Designing an antibody Fv against a DUF1844 domain-containing protein

The target is a DUF1844 domain-containing protein from the Cyanobacteriota/Melainabacteria group.

Target sequence: MRNDSDTNIAVPIAQDRLQGLEQELLAAETKYGLQSGEAGLALMALVEFLQTRPGNEERIKRLNERIDEIYEIYKAACEE

Starting Fv, numbered sequentially along each chain: VH: QVQLQQSGAELMKPGASVKISCKATGYDVEDRLMAWVKQRPGHGLEWIGEILPKLPFLNYNEKFKGKATFTADTSSNTAYMQLSSLTSEDSAVYYCARYNTKEDSLDYWGQGTTLTVSS VL: DIQMTQTTSSLSASLGDRVTISCRASQDVNNKLNWYQQKPDGTVKLLIYYASKLASGVPSRFSGSGSGTDYSLTISNLEQEDIATYFCQQKNIFRSTFGGGTKLEIK

Backbone model:
């Protein structure tokens, strides 16, 4: 059962945290590329945060699809 | 035959830095992810992170960001992990291990390097 | 982070016994679960990958099972060289965690 102090404080902090994670993803994509491992790490951080909040199931699915694609690229780069 | 040979045991004072080496034979160190793992006495294994040298790609466990730094030297086929600002909590055995992408596993391990940090 | 729990930290058994070591994940790891053997001298080798697949060169008396959050390593016909600590590991995309280990002793 959620308490009142969590409700009153958490909402503004959660929006700031979400915006920061989205900005970090954009920065990684810009500097290293959309399919870079750095973008993958930023995507994973964003998914981890969204999983703590309800109502994000479809967005999480699409982000995980991007993460899977990036990981396959990295796995292919490792194979001889 | 794949083999990972690590540098020898280290005795260090708090505040110092140490660099542990992991020399690969039987494959090119730049072509595979190399993981680093920590084991304190009486504790389990902790995954520190991994490096893919050819890109490069560096992936640190958040707990070890600022503590561990991975590098590799392709000319000597050797991976390195530097640990900075040592404390007694850094006393542990450290392993390097090669990642196998088909198995998603660590298929070859170094012999371990014992680090003791004491005043 | 996904936590991997091996609740039994130490286990004693007799030669020839069948031993089962358990590993529980804090969330579904979709069979991306590996088992490692660490001998008393510190050497580590892969035993099982993808929950149930036997690594090259590992005796068939070792087997892995489980799904979802609950996984097991079974050693049949326990031998003296099986004295070791056994670790589970999950490897999810760009992240990995190990269990705390289960030390196996022969009585």
């Amino acid at each position: 059962m959620r308490n009142d102090s969590d409700t009153n404080i958490a909402v503004p902090i959660a929006q700031d945290r979400l915006q920061g994670l989205e900005q970090e993803l954009l920065a990684a994509e810009t500097k290293y590329g959309l399919q870079s491992g750095e973008a993958g790490l930023a995507l994973m951080a964003l998914v981890e945060f969204l999983q703590t909040r309800p109502g994000n199931e479809e967005r999480i699915k699409r982000l995980n699809e991007r993460i899977d694609e990036i990981y396959e690229i990295y796995k292919a780069a490792c194979e001889e | 035959q794949v083999q990972l040979q690590q540098s020898g045991a280290e005795l260090m004072k708090p505040g110092a830095s140490v660099k542990i080496s992991c020399k690969a034979t039987g494959y090119d160190v730049e072509d595979r992810l190399m993981a680093w793992v920590k084991q304190r006495p009486g504790h389990g294994l902790e995954w520190i992170g991994e490096i893919l040298p050819k890109l490069p790609f560096l992936n640190y466990n958040e707990k070890f960001k600022g503590k561990a730094t991975f590098t590799a030297d392709t000319s000597s086929n050797t991976a390195y992990m530097q640990l900075s600002s040592l404390t007694s909590e850094d006393s542990a055995v450290y392993y390097c291990a090669r990642y196998n992408t088909k198995e998603d596993s660590l298929d070859y391990w170094g012999q371990g390097t014992t680090l003791t940090v004491s005043s | 982070d996904i936590q991997m729990t091996q609740t039994t930290s130490s286990l004693s058994a007799s030669l020839g016994d069948r031993v089962t070591i358990s590993c529980r994940a804090s969330q579904d790891v979709n069979n991306k679960l590996n088992w490692y053997q660490q001998k008393p001298d510190g050497t580590v080798k892969l035993l099982i990958y993808y929950a149930s697949k036997l690594a090259s060169g590992v005796p068939s008396r070792f087997s892995g099972s489980g799904s979802g959050t609950d996984y097991s390593l079974t050693i049949s016909n326990l031998e003296q060289e099986d004295i070791a600590t056994y670790f589970c590991q999950q490897k999810n995309i760009f992240r990995s965690t190990f269990g705390g280990g289960t030390k196996l002793e022969i009585k």

All structures and outcomes here are model predictions rather than experimental measurements.

What does heavy-chain L55P/F57W do to the starting design? The modelled interface deteriorates sharply, and no reliable pose emerges. In CDR-H2, Leu55 originally rests against target Tyr74, while Phe57 covers target Gly37, Leu41 and Tyr74. Proline may distort the loop, or tryptophan may be too bulky.

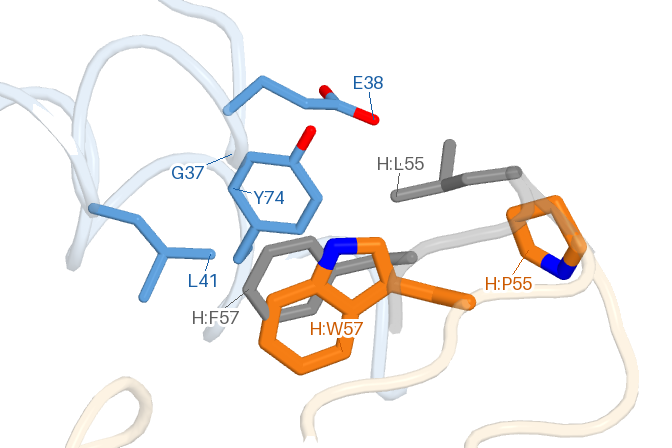
Heavy-chain L55P/F57W near target Gly37, Leu41 and Tyr74, with old side chains gray, new ones orange and target residues blue. These views use one predicted model apiece and draw its polar contacts as dashes; some don't hold up in repeat predictions, and the text doesn't count them.

How does heavy-chain N59F/light-chain F94Q fare? Predicted affinity decreases greatly, again without a dependable pose. Heavy-chain Asn59 had touched target Leu41, and light-chain Phe94, in CDR-L3, had lain against target Leu41, Met44, Ile70 and Tyr71. A polar glutamine probably suits that hydrophobic patch poorly, though either substitution could be responsible.

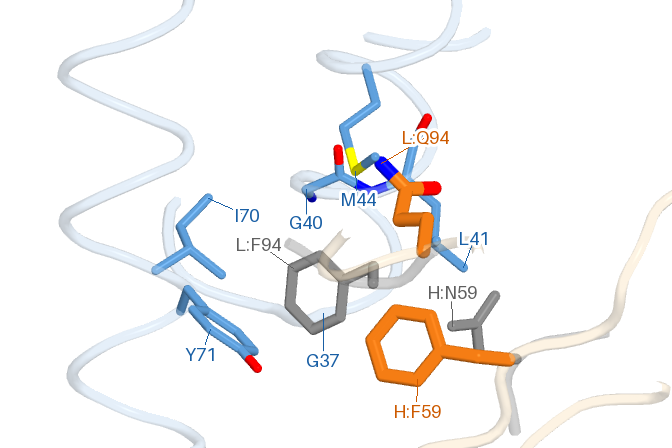
Heavy-chain N59F/light-chain F94Q laid onto the earlier pose, near target Leu41, Met44, Ile70 and Tyr71.

What about heavy-chain T101H/light-chain I93L? The pair is predicted to be neutral, so the starting design remains the running best. In CDR-H3, histidine keeps threonine's contacts with target Lys75 and Cys78 and adds Glu80. The light-chain leucine keeps target Ile67 and Tyr71 and adds Met44. Heavy-chain Leu52 loses target Cys78, which may offset these gains.

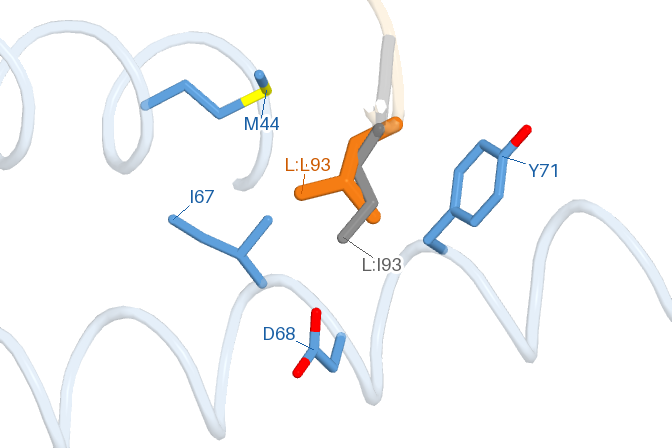
Light-chain I93L beside target Met44, Ile67 and Tyr71.

Does heavy-chain K102L/light-chain I93V make a difference? Predicted affinity is essentially unchanged, and neither substitution is kept. Heavy-chain Lys102 had no stable contact, and leucine only grazes target Glu79. Light-chain Val93 meets the same target residues as leucine did, suggesting that these aliphatic side chains are roughly interchangeable here.

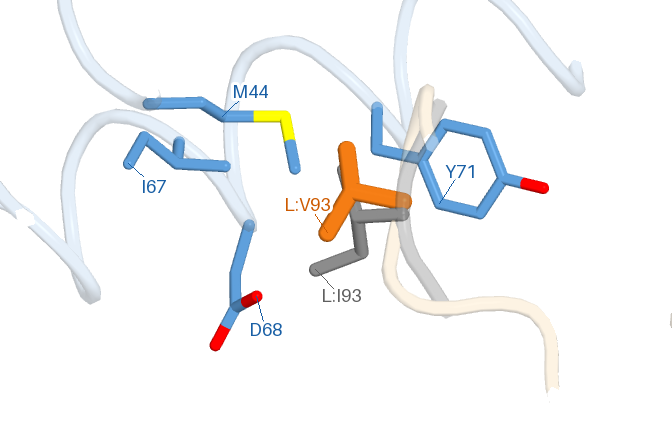
Light-chain I93V beside target Met44, Ile67 and Tyr71.

What happens with light-chain N92V/I93F? The modelled interface improves, and this becomes the running best. Val92 just brushes target Met44, where asparagine made no lasting contact. Phe93 retains target Ile67 and Tyr71, adds Met44 and Asp68, and hydrogen-bonds to Tyr71 through its backbone. The broad ring plausibly covers more of the helix, although this round cannot separate it from Val92.

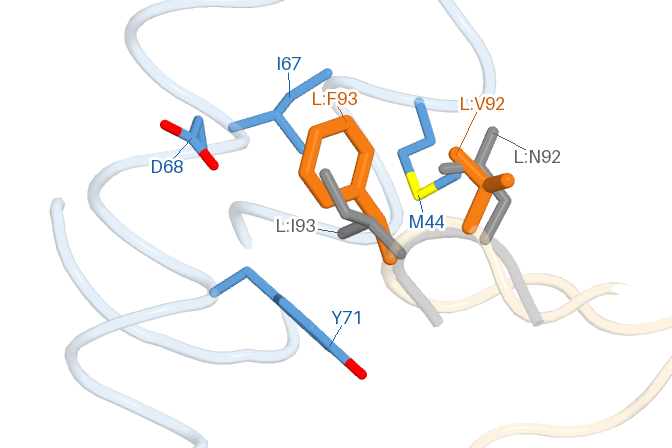
Light-chain N92V/I93F with target Met44, Ile67, Asp68 and Tyr71.

Where does light-chain F94L/R95Y lead? It is predicted to be strongly deleterious, and the complex cannot be placed with confidence. In the running best, Phe94 spans target Gly40, Leu41, Met44, Ile70, Tyr71 and Tyr74, while Arg95 lies against Met44 and forms a salt bridge with Glu48. Leucine offers less surface, and tyrosine lacks the positive charge.

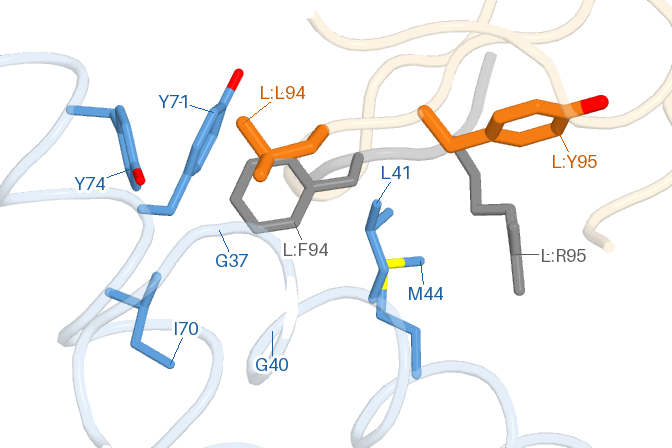
Light-chain F94L/R95Y near target Leu41, Met44, Ile70, Tyr71 and Tyr74.

And heavy-chain N100S/light-chain F94L? Predicted affinity decreases steeply, with no trustworthy pose. Heavy-chain Asn100 had no persistent target contact, so suspicion falls on the loss of the light-chain Phe94 ring, though an effect of serine on the shape of CDR-H3 remains possible.

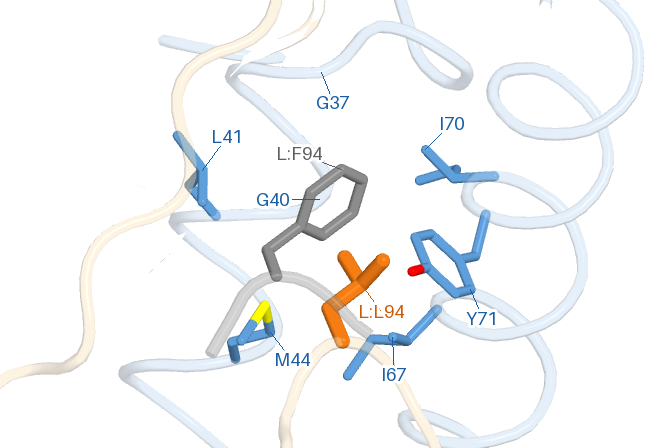
Light-chain F94L near target Leu41, Met44, Ile70 and Tyr71.

What follows from heavy-chain T101D/light-chain R95H? The modelled interface deteriorates. Heavy-chain Asp101 still touches target Lys75 and Cys78 but loses threonine's hydrogen bonds to Lys75 and Glu79, and its charge may be unwelcome near that glutamate. Light-chain His95 keeps target Met44 but gives up the Glu48 salt bridge, as might be expected of a shorter, mostly uncharged side chain.

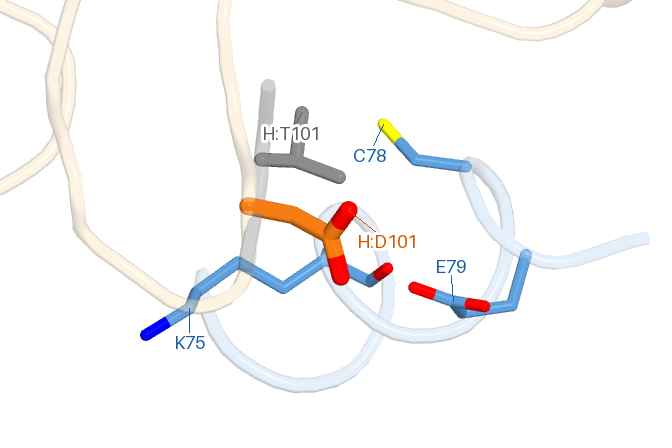
Heavy-chain T101D with target Lys75, Cys78 and Glu79.

How does the design respond to heavy-chain N59V/K102Y? Predicted affinity decreases markedly. Val59 touches target Leu41 as asparagine did, while Tyr102 loses the contact with target Glu79 that lysine makes in the running best. Light-chain Phe93 also shifts from target Asp68 toward Gly40 and Leu41. These changes do not clearly explain so large a drop.

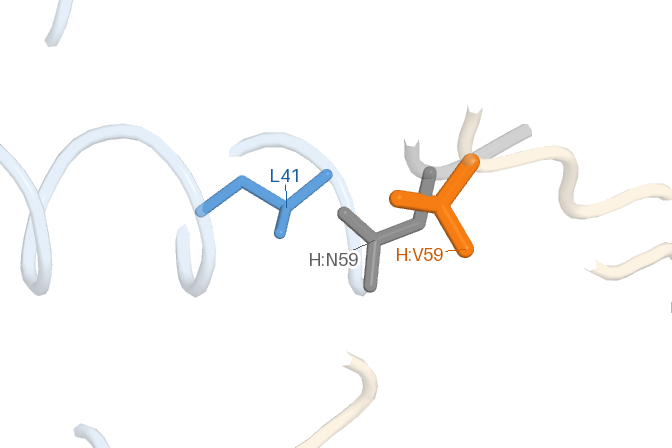
Heavy-chain N59V beside target Leu41.

What is the effect of heavy-chain D31E/L52W? It is predicted to be neutral, and the running best stands. In CDR-H1, Asp31 had skimmed target Cys78, whereas Glu31 sits near the like charge of Glu79. Trp52 keeps leucine's contacts with target Tyr74 and Cys78 and adds Ala77. Repulsion and lost hydrogen bonds to target Lys75 and Ala77 may cancel the extra packing.

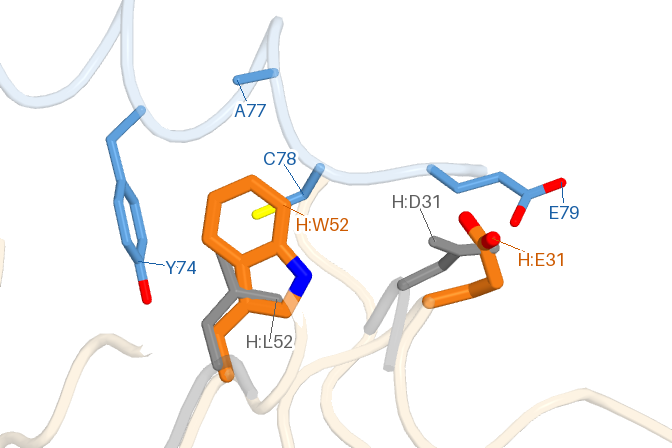
Heavy-chain D31E/L52W with target Tyr74, Ala77, Cys78 and Glu79.

What comes of heavy-chain D31G/Y99F? Predicted affinity increases, and both substitutions are carried forward. Gly31 forms a backbone-to-backbone hydrogen bond with target Glu79, perhaps because a flexible, uncharged residue lets the loop approach the acidic tail. Phe99 lightly touches target Tyr71, where tyrosine had no steady contact in the previous running best. Their separate contributions are unknown.

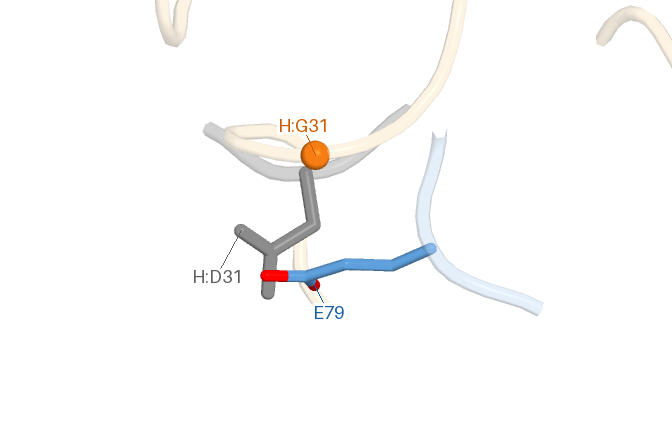
Heavy-chain D31G beside target Glu79.

How does heavy-chain L33W/D104I compare? The modelled interface deteriorates badly. Trp33 reaches only the target residues that leucine did, Tyr74 and Cys78. Asp104 had a hydrogen bond to target Tyr71 and a salt bridge with Lys75, and isoleucine can form neither. That loss is a likely cause, although tryptophan's bulk may contribute.

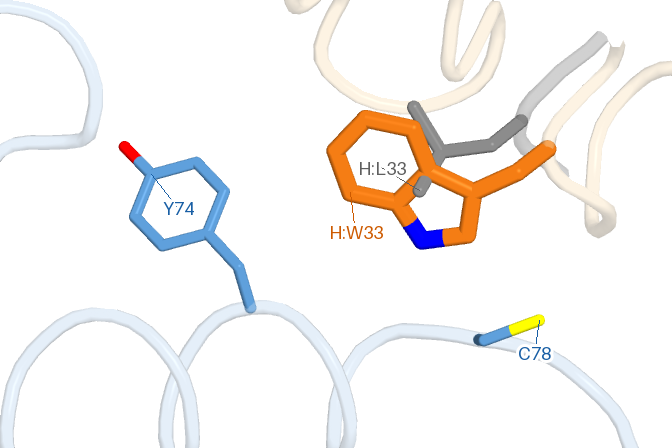
Heavy-chain L33W with target Tyr74 and Cys78.

What does heavy-chain R32H/light-chain F93G bring? This pair is predicted to be deleterious. Heavy-chain His32 still touches target Glu79 but loses arginine's hydrogen bond to that residue's backbone and its reach to Glu80. Without a ring, light-chain Gly93 leaves target Met44 and Ile67 and scarcely meets Asp68 and Tyr71. Either loss could account for the result.

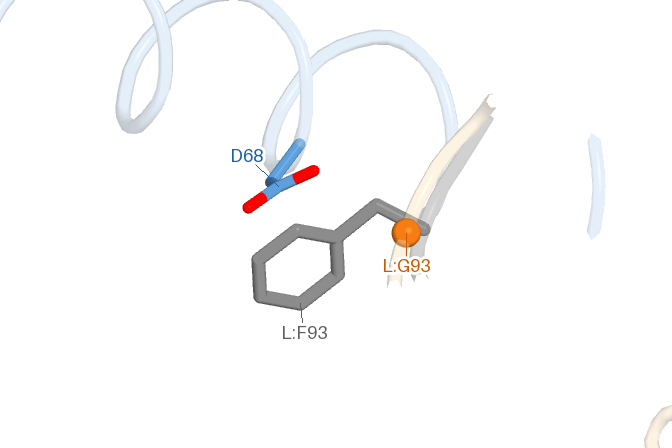
Light-chain F93G near target Asp68, with the old binder laid onto the new pose.

What if the substitutions are heavy-chain D28Y/F57I? Predicted affinity decreases substantially. Tyr28 removes a negative charge near target Glu79 but makes no stable contact. Ile57 retains only target Tyr74, abandoning Gly37, Glu38 and Leu41, and heavy-chain Asn59 also loses Leu41. Phenylalanine seems to bridge the target helices in a way that isoleucine cannot.

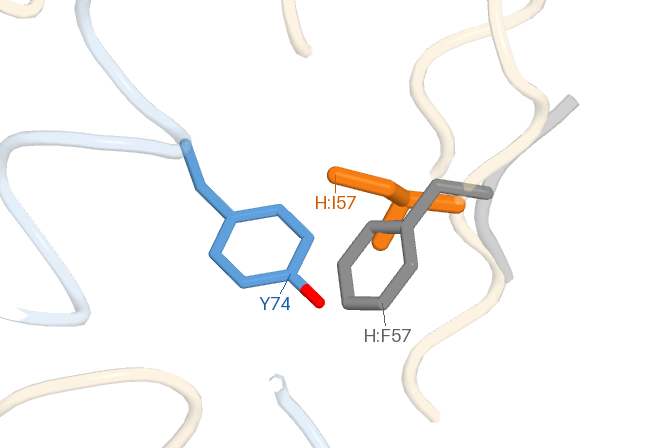
Heavy-chain F57I near target Tyr74, with the old binder laid onto the new pose.

How does heavy-chain D104N/light-chain F94L turn out? It is predicted to be highly deleterious. Heavy-chain Asn104 is about the size of aspartate, yet loses both the salt bridge with target Lys75 and the hydrogen bond to Tyr71, hinting that charge matters. Light-chain Leu94 holds target Leu41, Met44 and Tyr71 but falls short of Gly40, Ile70 and Tyr74.

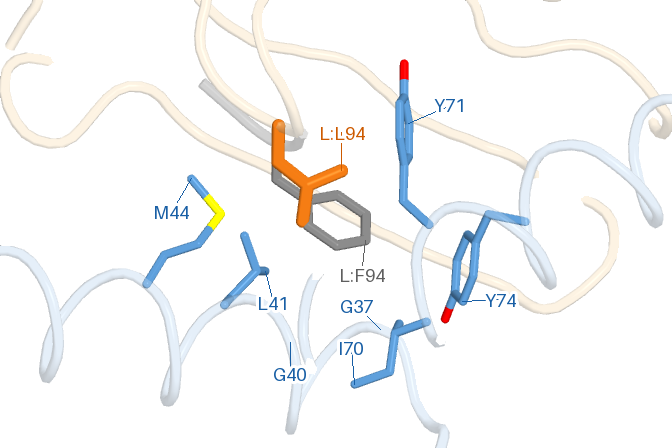
Light-chain F94L with target Gly40, Leu41, Met44, Ile70, Tyr71 and Tyr74.

What does heavy-chain L33V/K54S change? The modelled interface improves, giving a new running best. Val33 keeps target Tyr74 and releases Cys78, while Ser54 drops lysine's glancing contacts with target Ala77 and Glu79. Heavy-chain Arg32 also loses its hydrogen bond to the backbone of target Glu79. The contacts do not explain the gain, though smaller side chains might ease crowding.

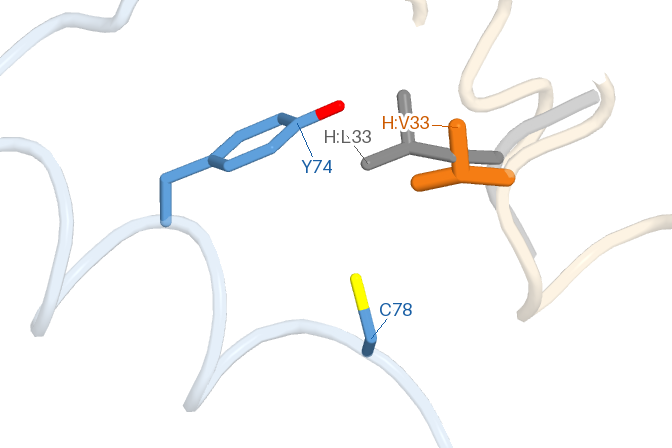
Heavy-chain L33V with target Tyr74 and Cys78.

What results from heavy-chain L52R/light-chain F93L? Predicted affinity decreases sharply. Heavy-chain Arg52 keeps target Tyr74 and Cys78 and adds hydrogen bonds to the backbone of Tyr74 and Ala77, but these may not repay the cost of burying a charge. Light-chain Leu93 gains a backbone hydrogen bond to target Tyr71 and loses Asp68. Added hydrogen bonds are no guarantee of a better prediction.

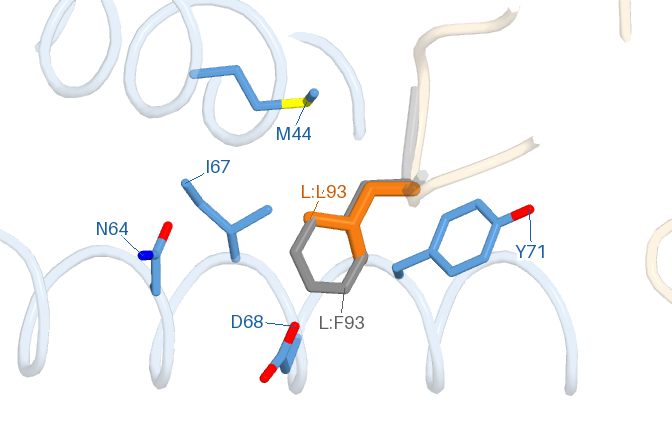
Light-chain F93L with target Met44, Ile67, Asp68 and Tyr71.

And what of heavy-chain N59Y/light-chain F93H? The modelled interface deteriorates, so the running best stays. Heavy-chain Tyr59 touches only target Leu41, as asparagine did. Light-chain His93 keeps target Met44, Ile67 and Tyr71 but misses Asp68, and heavy-chain Asp104 loses its hydrogen bond to Tyr71. A smaller, more polar ring may fit less well, although the tyrosine could share the blame.

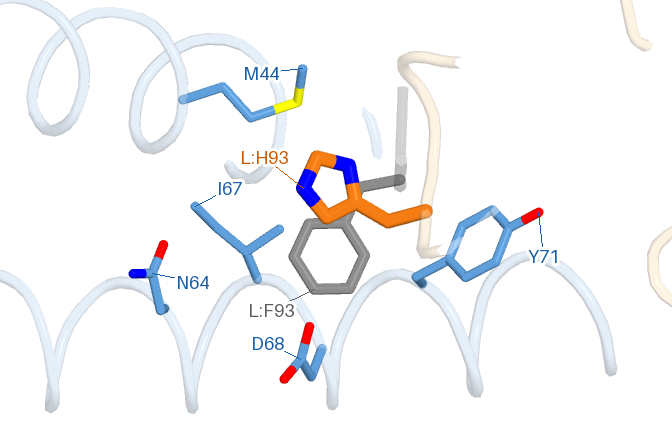
Light-chain F93H with target Met44, Ile67, Asp68 and Tyr71.

The best design overall combines heavy-chain D31G/L33V/K54S/Y99F with light-chain N92V/I93F. Its predicted affinity is far higher than that of the start, and its interface is modelled with confidence.

Final sequence: VH: QVQLQQSGAELMKPGASVKISCKATGYDVEGRVMAWVKQRPGHGLEWIGEILPSLPFLNYNEKFKGKATFTADTSSNTAYMQLSSLTSEDSAVYYCARFNTKEDSLDYWGQGTTLTVSS VL: DIQMTQTTSSLSASLGDRVTISCRASQDVNNKLNWYQQKPDGTVKLLIYYASKLASGVPSRFSGSGSGTDYSLTISNLEQEDIATYFCQQKVFFRSTFGGGTKLEIK

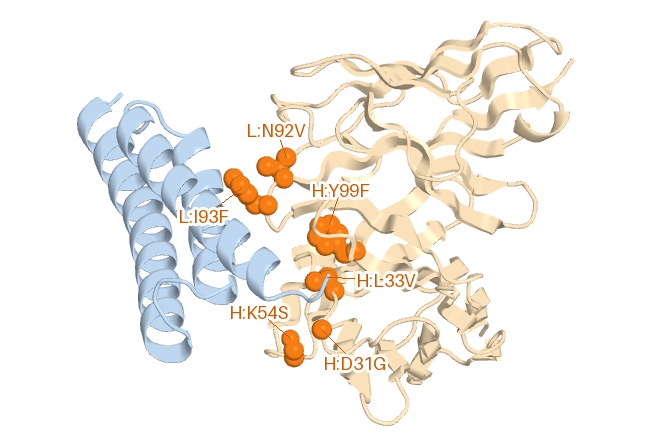
The whole final complex, with the target pale blue, the binder pale orange and side chains that differ from the start as orange spheres.

So what does this target want from a binder? Every substitution comes with a partner, so preferences at single positions are inferences. The predictions favor phenylalanines over the target's hydrophobic helical face: light-chain Phe94 across Leu41, Met44, Ile70, Tyr71 and Tyr74, light-chain Phe93 from Met44 and Ile67 to Asp68 and Tyr71, and heavy-chain Phe57 between Gly37, Leu41 and Tyr74. Around that core they favor complementary charges, with heavy-chain Asp104 meeting target Lys75 and Tyr71, and light-chain Arg95 meeting target Glu48.

Near target Tyr74, Cys78 and the acidic tail, the predictions favor compact heavy-chain residues at Gly31, Val33, Ser54 and Thr101, a hydrophobic side chain at 52, and the long reach of Arg32. They disfavor replacing any of those phenylalanines, removing either of those salt bridges, putting a hydrophobic or aromatic residue in place of heavy-chain Asn59, or introducing a charge at heavy-chain 52 or 101.